# Nanobody mutations against an Acidianus DUF3211 protein

The target is a DUF3211 domain-containing protein from Acidianus, and the binder is a nanobody. All structures and outcomes here are computed from predicted complexes, not measured.

Target sequence: MIKEELLLYIKEGRKEDFLKKISSILPPSDDVSISLGKMGLYEYVIDRNGFSLIQMAEDEYLPYLSSNEKRIEFHQIPKTLIEKIDYVKVLEQLKSILEQFGGRDKKYSSLAKEVGELIEALRN

Starting design: QVQLQESGGGLVQPGGSLRLSCAASGTIFSKTLMGWYRQAPGKERELVASITSDGSTLYAESVEGRFTISRDNVKNTLYLQMNSLKPEDTAMYYCRDYSTDSWGQGTQVTVSS

Structure prediction before any mutation:
């Protein structure tokens, strides 16, 4: 069950394993992601395919080209962003996303329930 | 940093229509799931509709057939066309960017004679 695996990673401070597991749970849509935050012009995100960084253009709100996204590995994420990860906040975002996809595929409703149970366990 | 600004709310008679807009500024609009939520007084905030960047939509049962969510990825704007409005649709309406868990400040919709 994913909640027991995620709880283990949280209790042991295994942030890479935690984030990789979150990535594997996310729906496989290209536009579904969780942001880890920004550093300068770069935003660091997790999606079903792992980690990426997205570079904003300096030209003040002009649309970004898709070529501004780059796949990265965990160790390329700034450590300050990793250190600031709030496990409960990430899990709440994950739950919200899974709930939106539950009408399309029942497995996401089940995963959302497991994540909700984990969130409750962490708050107590 | 994502900034979301809703507009287009107001007072309308039952059976009327409104079009809400959410202007987004920030990094990943074209790569994020977007949604509209609403909150009536004394109630929990609830999903109204969501839309993927490629146009796939999901609607709450209470609004299906009456509301249409859409997005313009060039203008970074999310829309909600609300037709056949009912008093039950009275609420503060919020735009959400799921990737950053960002919310707008909301726009009030009031359906009353």
């Amino acid at each position: 069950m994913i909640k027991e695996e995620l709880l283990l990673y949280i209790k042991e401070g295994r942030k890479e394993d935690f984030l990789k597991k979150i990535s594997s749970i996310l729906p496989p849509s290209d536009d579904v992601s969780i942001s880890l935050g920004k550093m300068g012009l770069y935003e660091y995100v997790i999606d079903r395919n792992g980690f990426s960084l997205i570079q904003m253009a300096e030209d003040e709100y002009l649309p970004y080209l898709s070529s501004n996204e780059k796949r990265i590995e965990f160790h390329q994420i700034p450590k300050t962003l990793i250190e600031k990860i709030d496990y409960v906040k990430v899990l709440e975002q994950l739950k919200s996303i899974l709930e939106q996809f539950g009408g399309r595929d029942k497995k996401y409703s089940s995963l959302a329930k497991e994540v909700g149970e984990l969130i409750e366990a962490l708050r107590n | 940093q994502v900034q979301l600004q809703e507009s287009g709310g107001g007072l309308v008679q039952p059976g009327g229509s409104l079009r809400l807009s959410c202007a987004a500024s920030g990094t990943i609009f074209s790569k994020t799931l977007m949604g509209w939520y609403r909150q009536a007084p004394g109630k929990e905030r609830e999903l109204v509709a969501s839309i993927t960047s490629d146009g796939s939509t999901l609607y709450a049962e209470s609004v299906e057939g009456r509301f249409t969510i859409s997005r313009d990825n060039v203008k970074n704007t999310l829309y909600l066309q609300m037709n056949s409005l009912k008093p039950e649709d009275t609420a503060m309406y919020y735009c959400r960017d799921y990737s950053t868990d960002s919310w707008g400040q909301g726009t009030q919709v009031t359906v009353s004679s």

Numbering runs sequentially along each chain rather than by an antibody scheme, and mutations always refer to the binder.

The starting design spans a target loop, nearby strands and a helix. In CDR1, I28 rests on target I54 and K31 forms a salt bridge with target E69. CDR2 meets the loop at target D31. CDR3 pairs backbones with the strand at target S35 and lies against the helix at target Q93, S96 and Q100. This design is the first running best.

## Candidate 1: L33N/D101Q

Binder L33 shares a backbone hydrogen bond with target D31 and packs on target Q100, while binder D101 touches target Q93. The variant's predicted affinity sinks far below the running best. No reliable pose emerges, and the two mutations' effects cannot be separated.

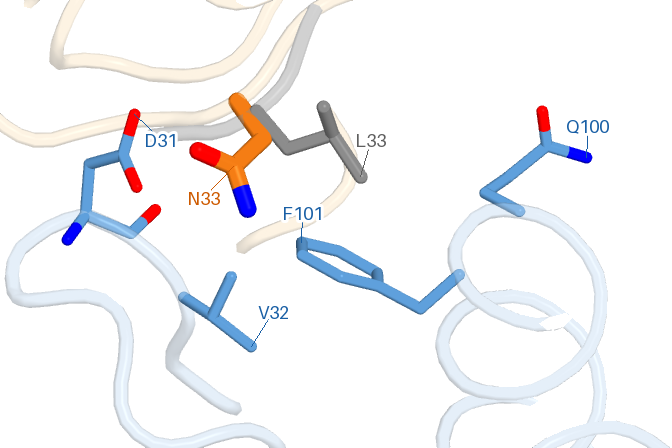
L33N overlaid on the earlier pose near target D31 and Q100, with the old side chain gray, the new one orange and target residues blue. The close-ups each come from a single predicted structure, whose polar contacts are dashed; the description keeps to bonds found in a majority of the models.

## Candidate 2: Y98K

Y98 in CDR3 lies against target S96 and Q100. The binder bearing Y98K is predicted to engage the target far less tightly than the running best does. Its placement is uncertain; a flexible, charged chain may suit this uncharged helix patch poorly.

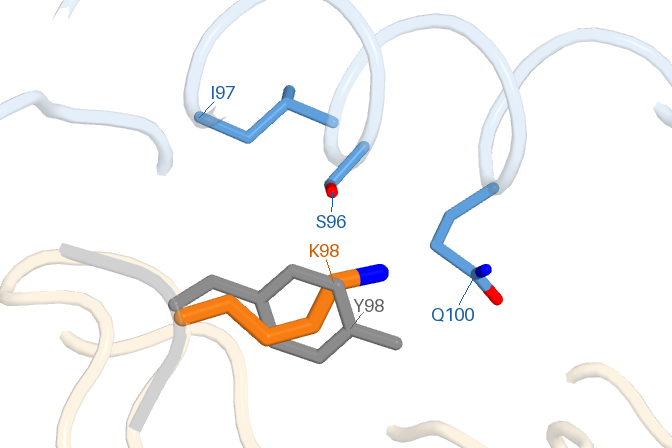
Y98K overlaid on the earlier pose beside target S96, I97 and Q100.

## Candidate 3: S56N/Y98R

S56 in CDR2 grazes target R104, and Y98 rests on the target helix. This variant is modelled as a far worse binder than the running best, with no dependable pose. A positive charge at 98 is again suspect, though S56N may contribute.

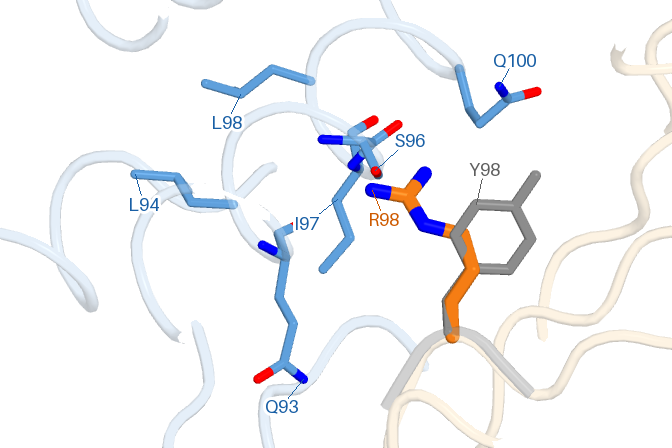
Y98R overlaid on the earlier pose near target Q93, S96, I97 and Q100.

## Candidate 4: L33R/Y98H

Binder L33 and Y98 both pack against target Q100. The variant's computed affinity falls far below the running best, and its orientation is unresolved. Both replacements are more polar, which could spoil that packing, but neither is tested alone.

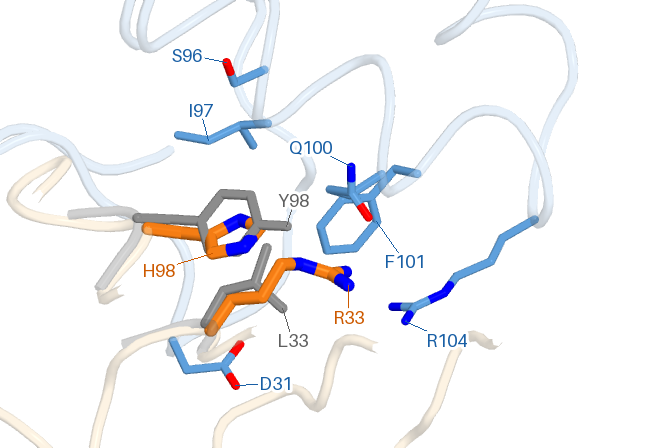
L33R/Y98H overlaid on the earlier pose near target D31, S96, Q100 and R104.

## Candidate 5: Y98F

This mutation removes the hydroxyl from the ring touching target S96 and Q100. The binder is expected to hold the target about as tightly as the running best does. F98 keeps both contacts, adds target I97 and hydrogen-bonds to target Q93 through its backbone. The hydroxyl seems dispensable, and the starting design remains the running best.

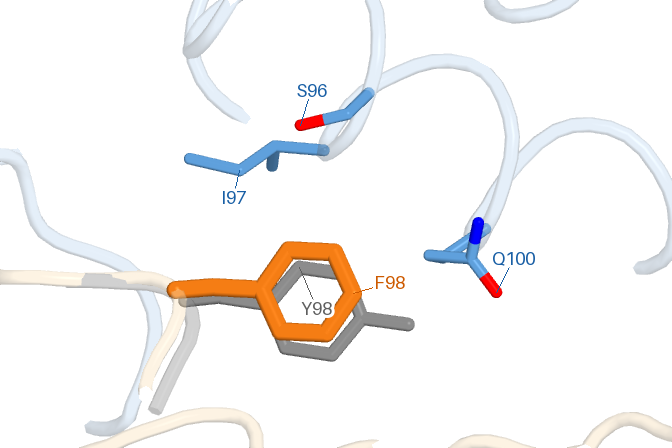
Y98F beside target S96, I97 and Q100.

## Candidate 6: T52N

T52 in CDR2 only brushes target D31 and R104. The variant is predicted to be a far worse binder than the running best. No trustworthy pose results, and such light contacts do not explain the drop.

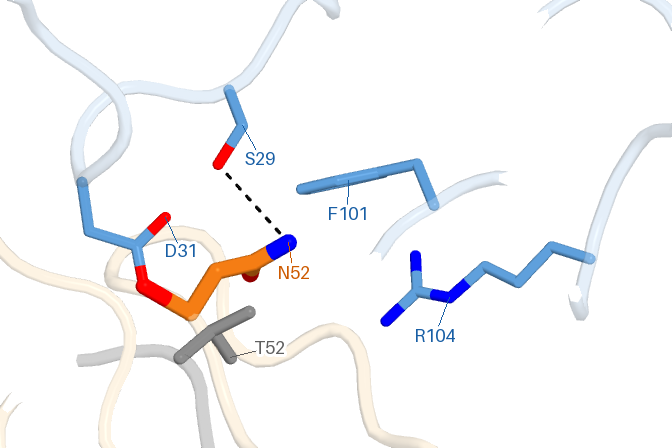
T52N near target S29, D31, F101 and R104.

## Candidate 7: D54K

D54 in CDR2 holds a negative charge close to target D31. The variant's predicted affinity rises above the running best. K54 forms a salt bridge with target D30, and binder K31 gains packing on target I54. Exchanging repulsion for attraction at this acidic loop is the likely reason. D54K is carried forward.

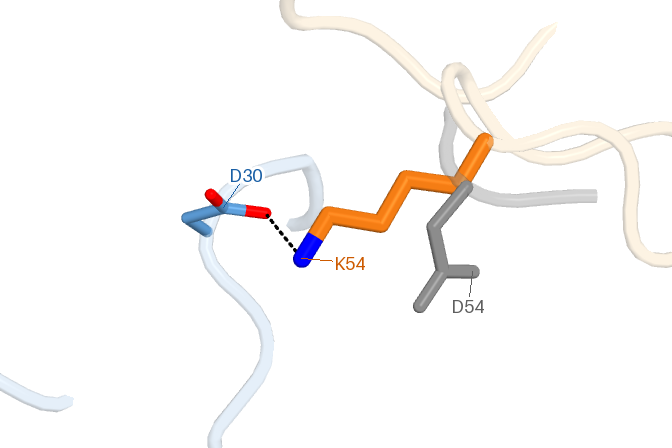
D54K beside target D30.

## Candidate 8: Y98V

In the running best, Y98 covers target S96, I97 and Q100. The binder bearing Y98V is predicted to engage the target far more tightly.

The pose shifts, and V98 packs on target Q93 and S96, with a backbone hydrogen bond to the former. Binder K31 gains a backbone pairing with target S33 and a salt bridge with target D47, while binder S53 and S99 each give up a hydrogen bond. A compact nonpolar side chain may let the nanobody settle better between helix and strand. Y98V joins D54K in the running best.

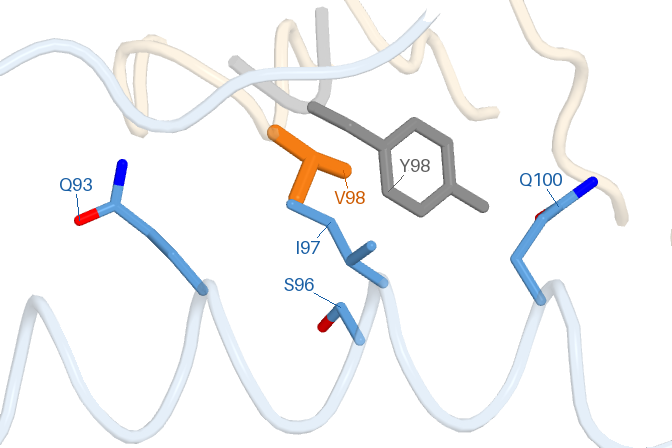
Y98V beside target Q93, S96, I97 and Q100.

## Candidate 9: S99Y

S99 in CDR3 hydrogen-bonds to the backbone of target S33, and its own backbone bonds to target S35 and Q93. The variant is computed to be a far worse binder than the running best and finds no convincing pose. The ring may be hard to accommodate with the rest of the binder as it stands.

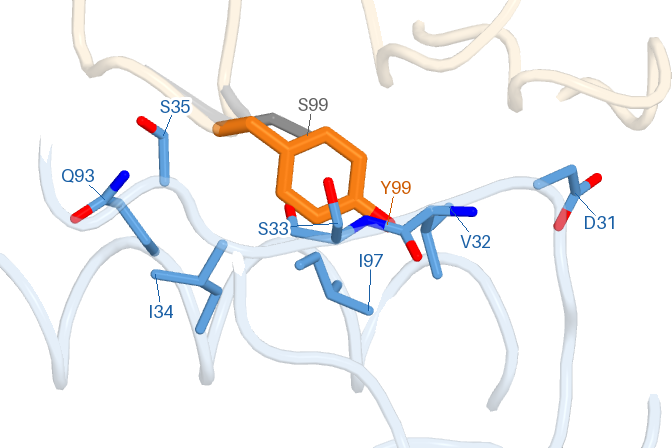
S99Y overlaid on the earlier pose near target S33, I34, S35 and Q93.

## Candidate 10: S99E

An acidic side chain replaces the serine that bonds to target S33, S35 and Q93. The variant's expected affinity drops below the running best. E99 still bonds to all three and packs on target I34, but its charge lies near target E43. Binder K31 also loses its hydrogen bonds to target S33. Repulsion and that loss plausibly outweigh the added packing.

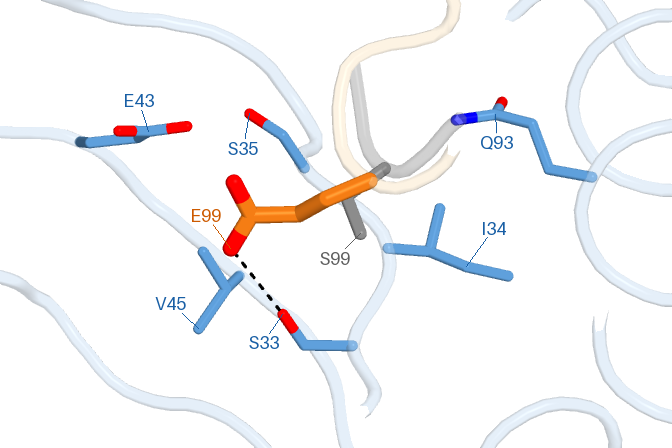
E99 from the S99E mutation among target S33, I34, S35, E43 and Q93.

## Candidate 11: V98L

V98 sits against target Q93 and S96. The binder bearing V98L is modelled to grip the target far less tightly than the running best does.

The pose moves, and L98 touches target S96, I97 and Q100, as tyrosine did. The backbone bond to target Q93 disappears, along with binder L33's packing on target I97, and new contacts at target Q100 do not compensate. Valine's advantage therefore seems to lie in its short, branched shape as well as its nonpolar character.

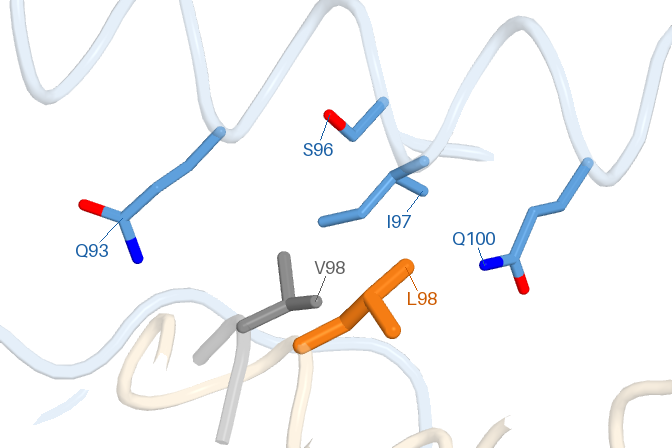
V98L beside target Q93, S96, I97 and Q100.

## Candidate 12: R96Q

Binder R96 in CDR3 hydrogen-bonds to target S96. The variant is predicted to be a far worse binder than the running best. Q96 merely skims target S96 and Q100. Framework Y37 picks up hydrogen bonds to both, but binder K31 loses its pairing with target S33. Arginine's reach may help keep the nanobody aligned.

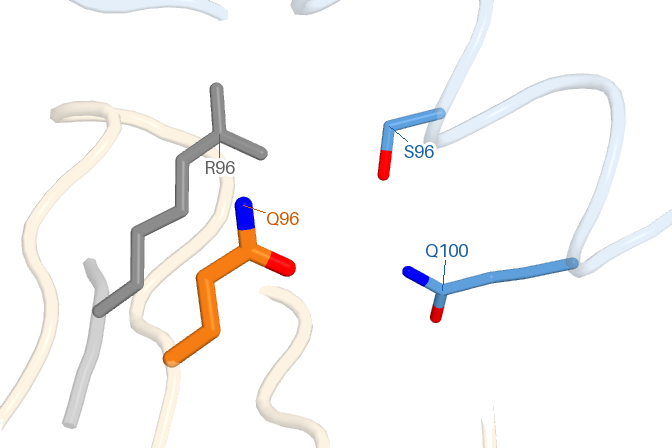
R96Q near target S96 and Q100.

## Candidate 13: S53Y/S99Y

Binder S53 hydrogen-bonds to the backbone of target D31, and binder S99 bonds to target S33, S35 and Q93. The variant's predicted affinity climbs above the running best.

Y53 packs on target D31. Y99 keeps the backbone bonds to target S35 and Q93, spreads over target S33, I34, S35, E43 and V45, and hydrogen-bonds to that E43. Binder K54 gains a backbone bond to target D31 and V98 reaches target I97, although binder K31 loses its salt bridge with target D47.

S99Y alone fared badly, so its ring apparently fits only with Y53 present. S53Y is not tested alone, so the credit stays with the pair, and both are carried forward.

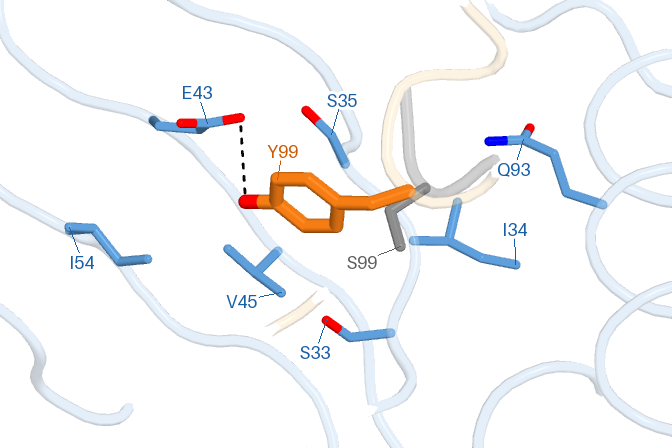
S99Y among target S33, I34, S35, E43, V45 and Q93.

## Candidate 14: L58D

Binder L58 packs on target E99 and Q100. The binder bearing L58D is expected to engage the target far less tightly than the running best does, and it cannot be placed reliably. Aspartate probably gives up leucine's fit while bringing like charge toward target E99.

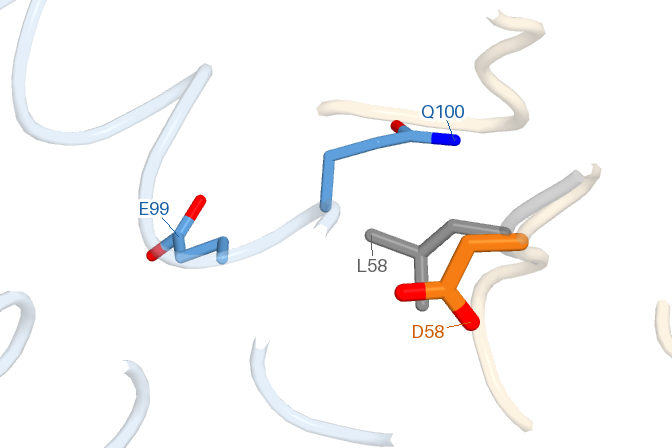
L58D overlaid on the earlier pose beside target E99 and Q100.

## Candidate 15: D101S

Binder D101 rests against target K89 and Q93. The variant is modelled as a far worse binder than the running best, with an uncertain pose. Losing a negative charge near the target lysine may matter, although the existing contact is packing rather than a salt bridge.

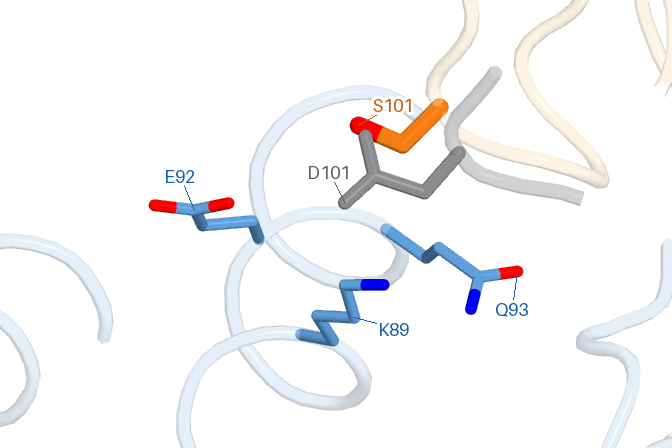
D101S near target K89, E92 and Q93.

## Candidate 16: R96W

Tryptophan replaces the binder arginine that hydrogen-bonds to target S96. The variant's computed affinity sinks far below the running best, and no credible pose appears. Like glutamine, the rigid ring presumably cannot reproduce arginine's long, charged reach.

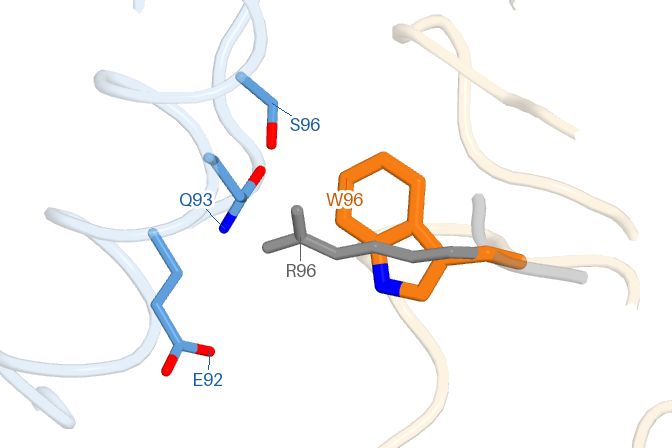
R96W near target E92, Q93 and S96.

## Candidate 17: L58F

An aromatic ring replaces the binder leucine lying on target E99 and Q100. This binder is predicted to hold the target far less tightly than the running best does, and its pose is undetermined. Together with L58D, this suggests the site depends on leucine's size and shape.

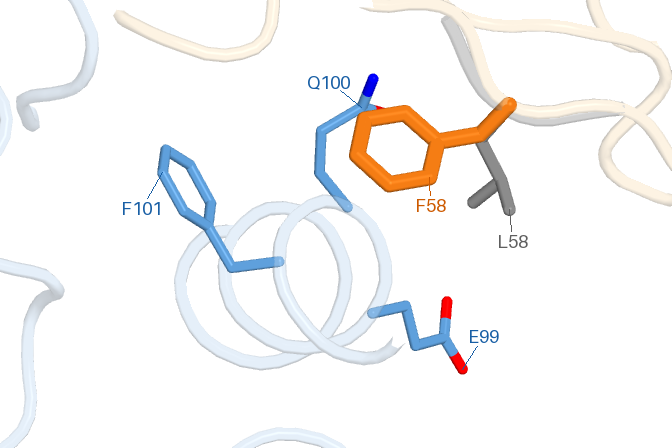
L58F overlaid on the earlier pose beside target E99, Q100 and F101.

## Candidate 18: S50P

S50 in CDR2 hydrogen-bonds to target Q100. The variant is expected to be a far worse binder than the running best and has no reliable placement. Proline removes the hydroxyl and may also distort the binder's strand.

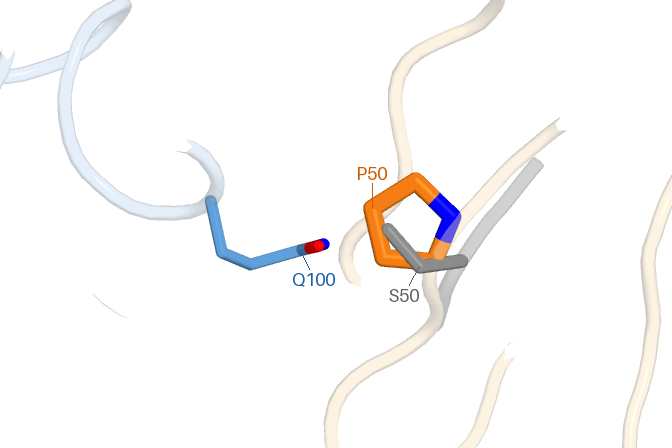
S50P overlaid on the earlier pose beside target Q100.

## The final design and what the target wants

The overall best is candidate 13, carrying S53Y/D54K/Y98V/S99Y. Its interface is confidently modelled, and it is predicted to bind far better than the starting design.

Final design: QVQLQESGGGLVQPGGSLRLSCAASGTIFSKTLMGWYRQAPGKERELVASITYKGSTLYAESVEGRFTISRDNVKNTLYLQMNSLKPEDTAMYYCRDVYTDSWGQGTQVTVSS

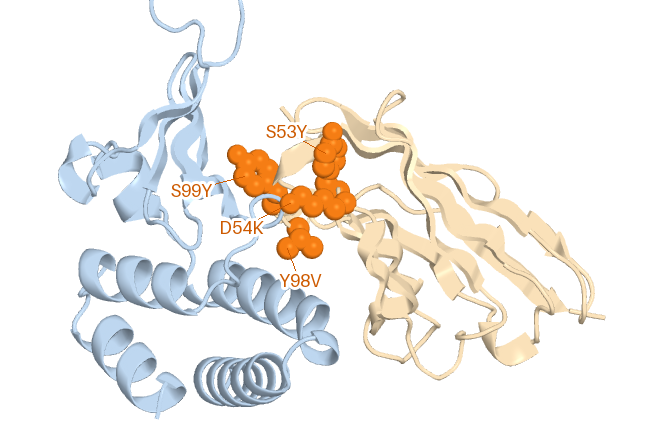
The whole final complex, with the target pale blue, the binder pale orange and side chains that differ from the start as orange spheres.

At the acidic loop of target D30 and D31, the predictions favor a positive side chain at binder 54. Along the target strands, they favor tyrosine at binder 99, covering I34 and V45 and bonding to E43, but only together with binder Y53. Binder K31 completes this side, pairing with target S33 and bridging to target E69.

Against the target helix, the predictions favor a compact valine at binder 98, flanked by binder L33. They also favor keeping the binder's long R96, small polar S50 and T52, aliphatic L58 and acidic D101.

They disfavor negative charge at binder 54 or 99 and, less clearly because size also changes, at 58. Also to be avoided are long or charged side chains at 98, rings at 58 or 96, and proline at 50.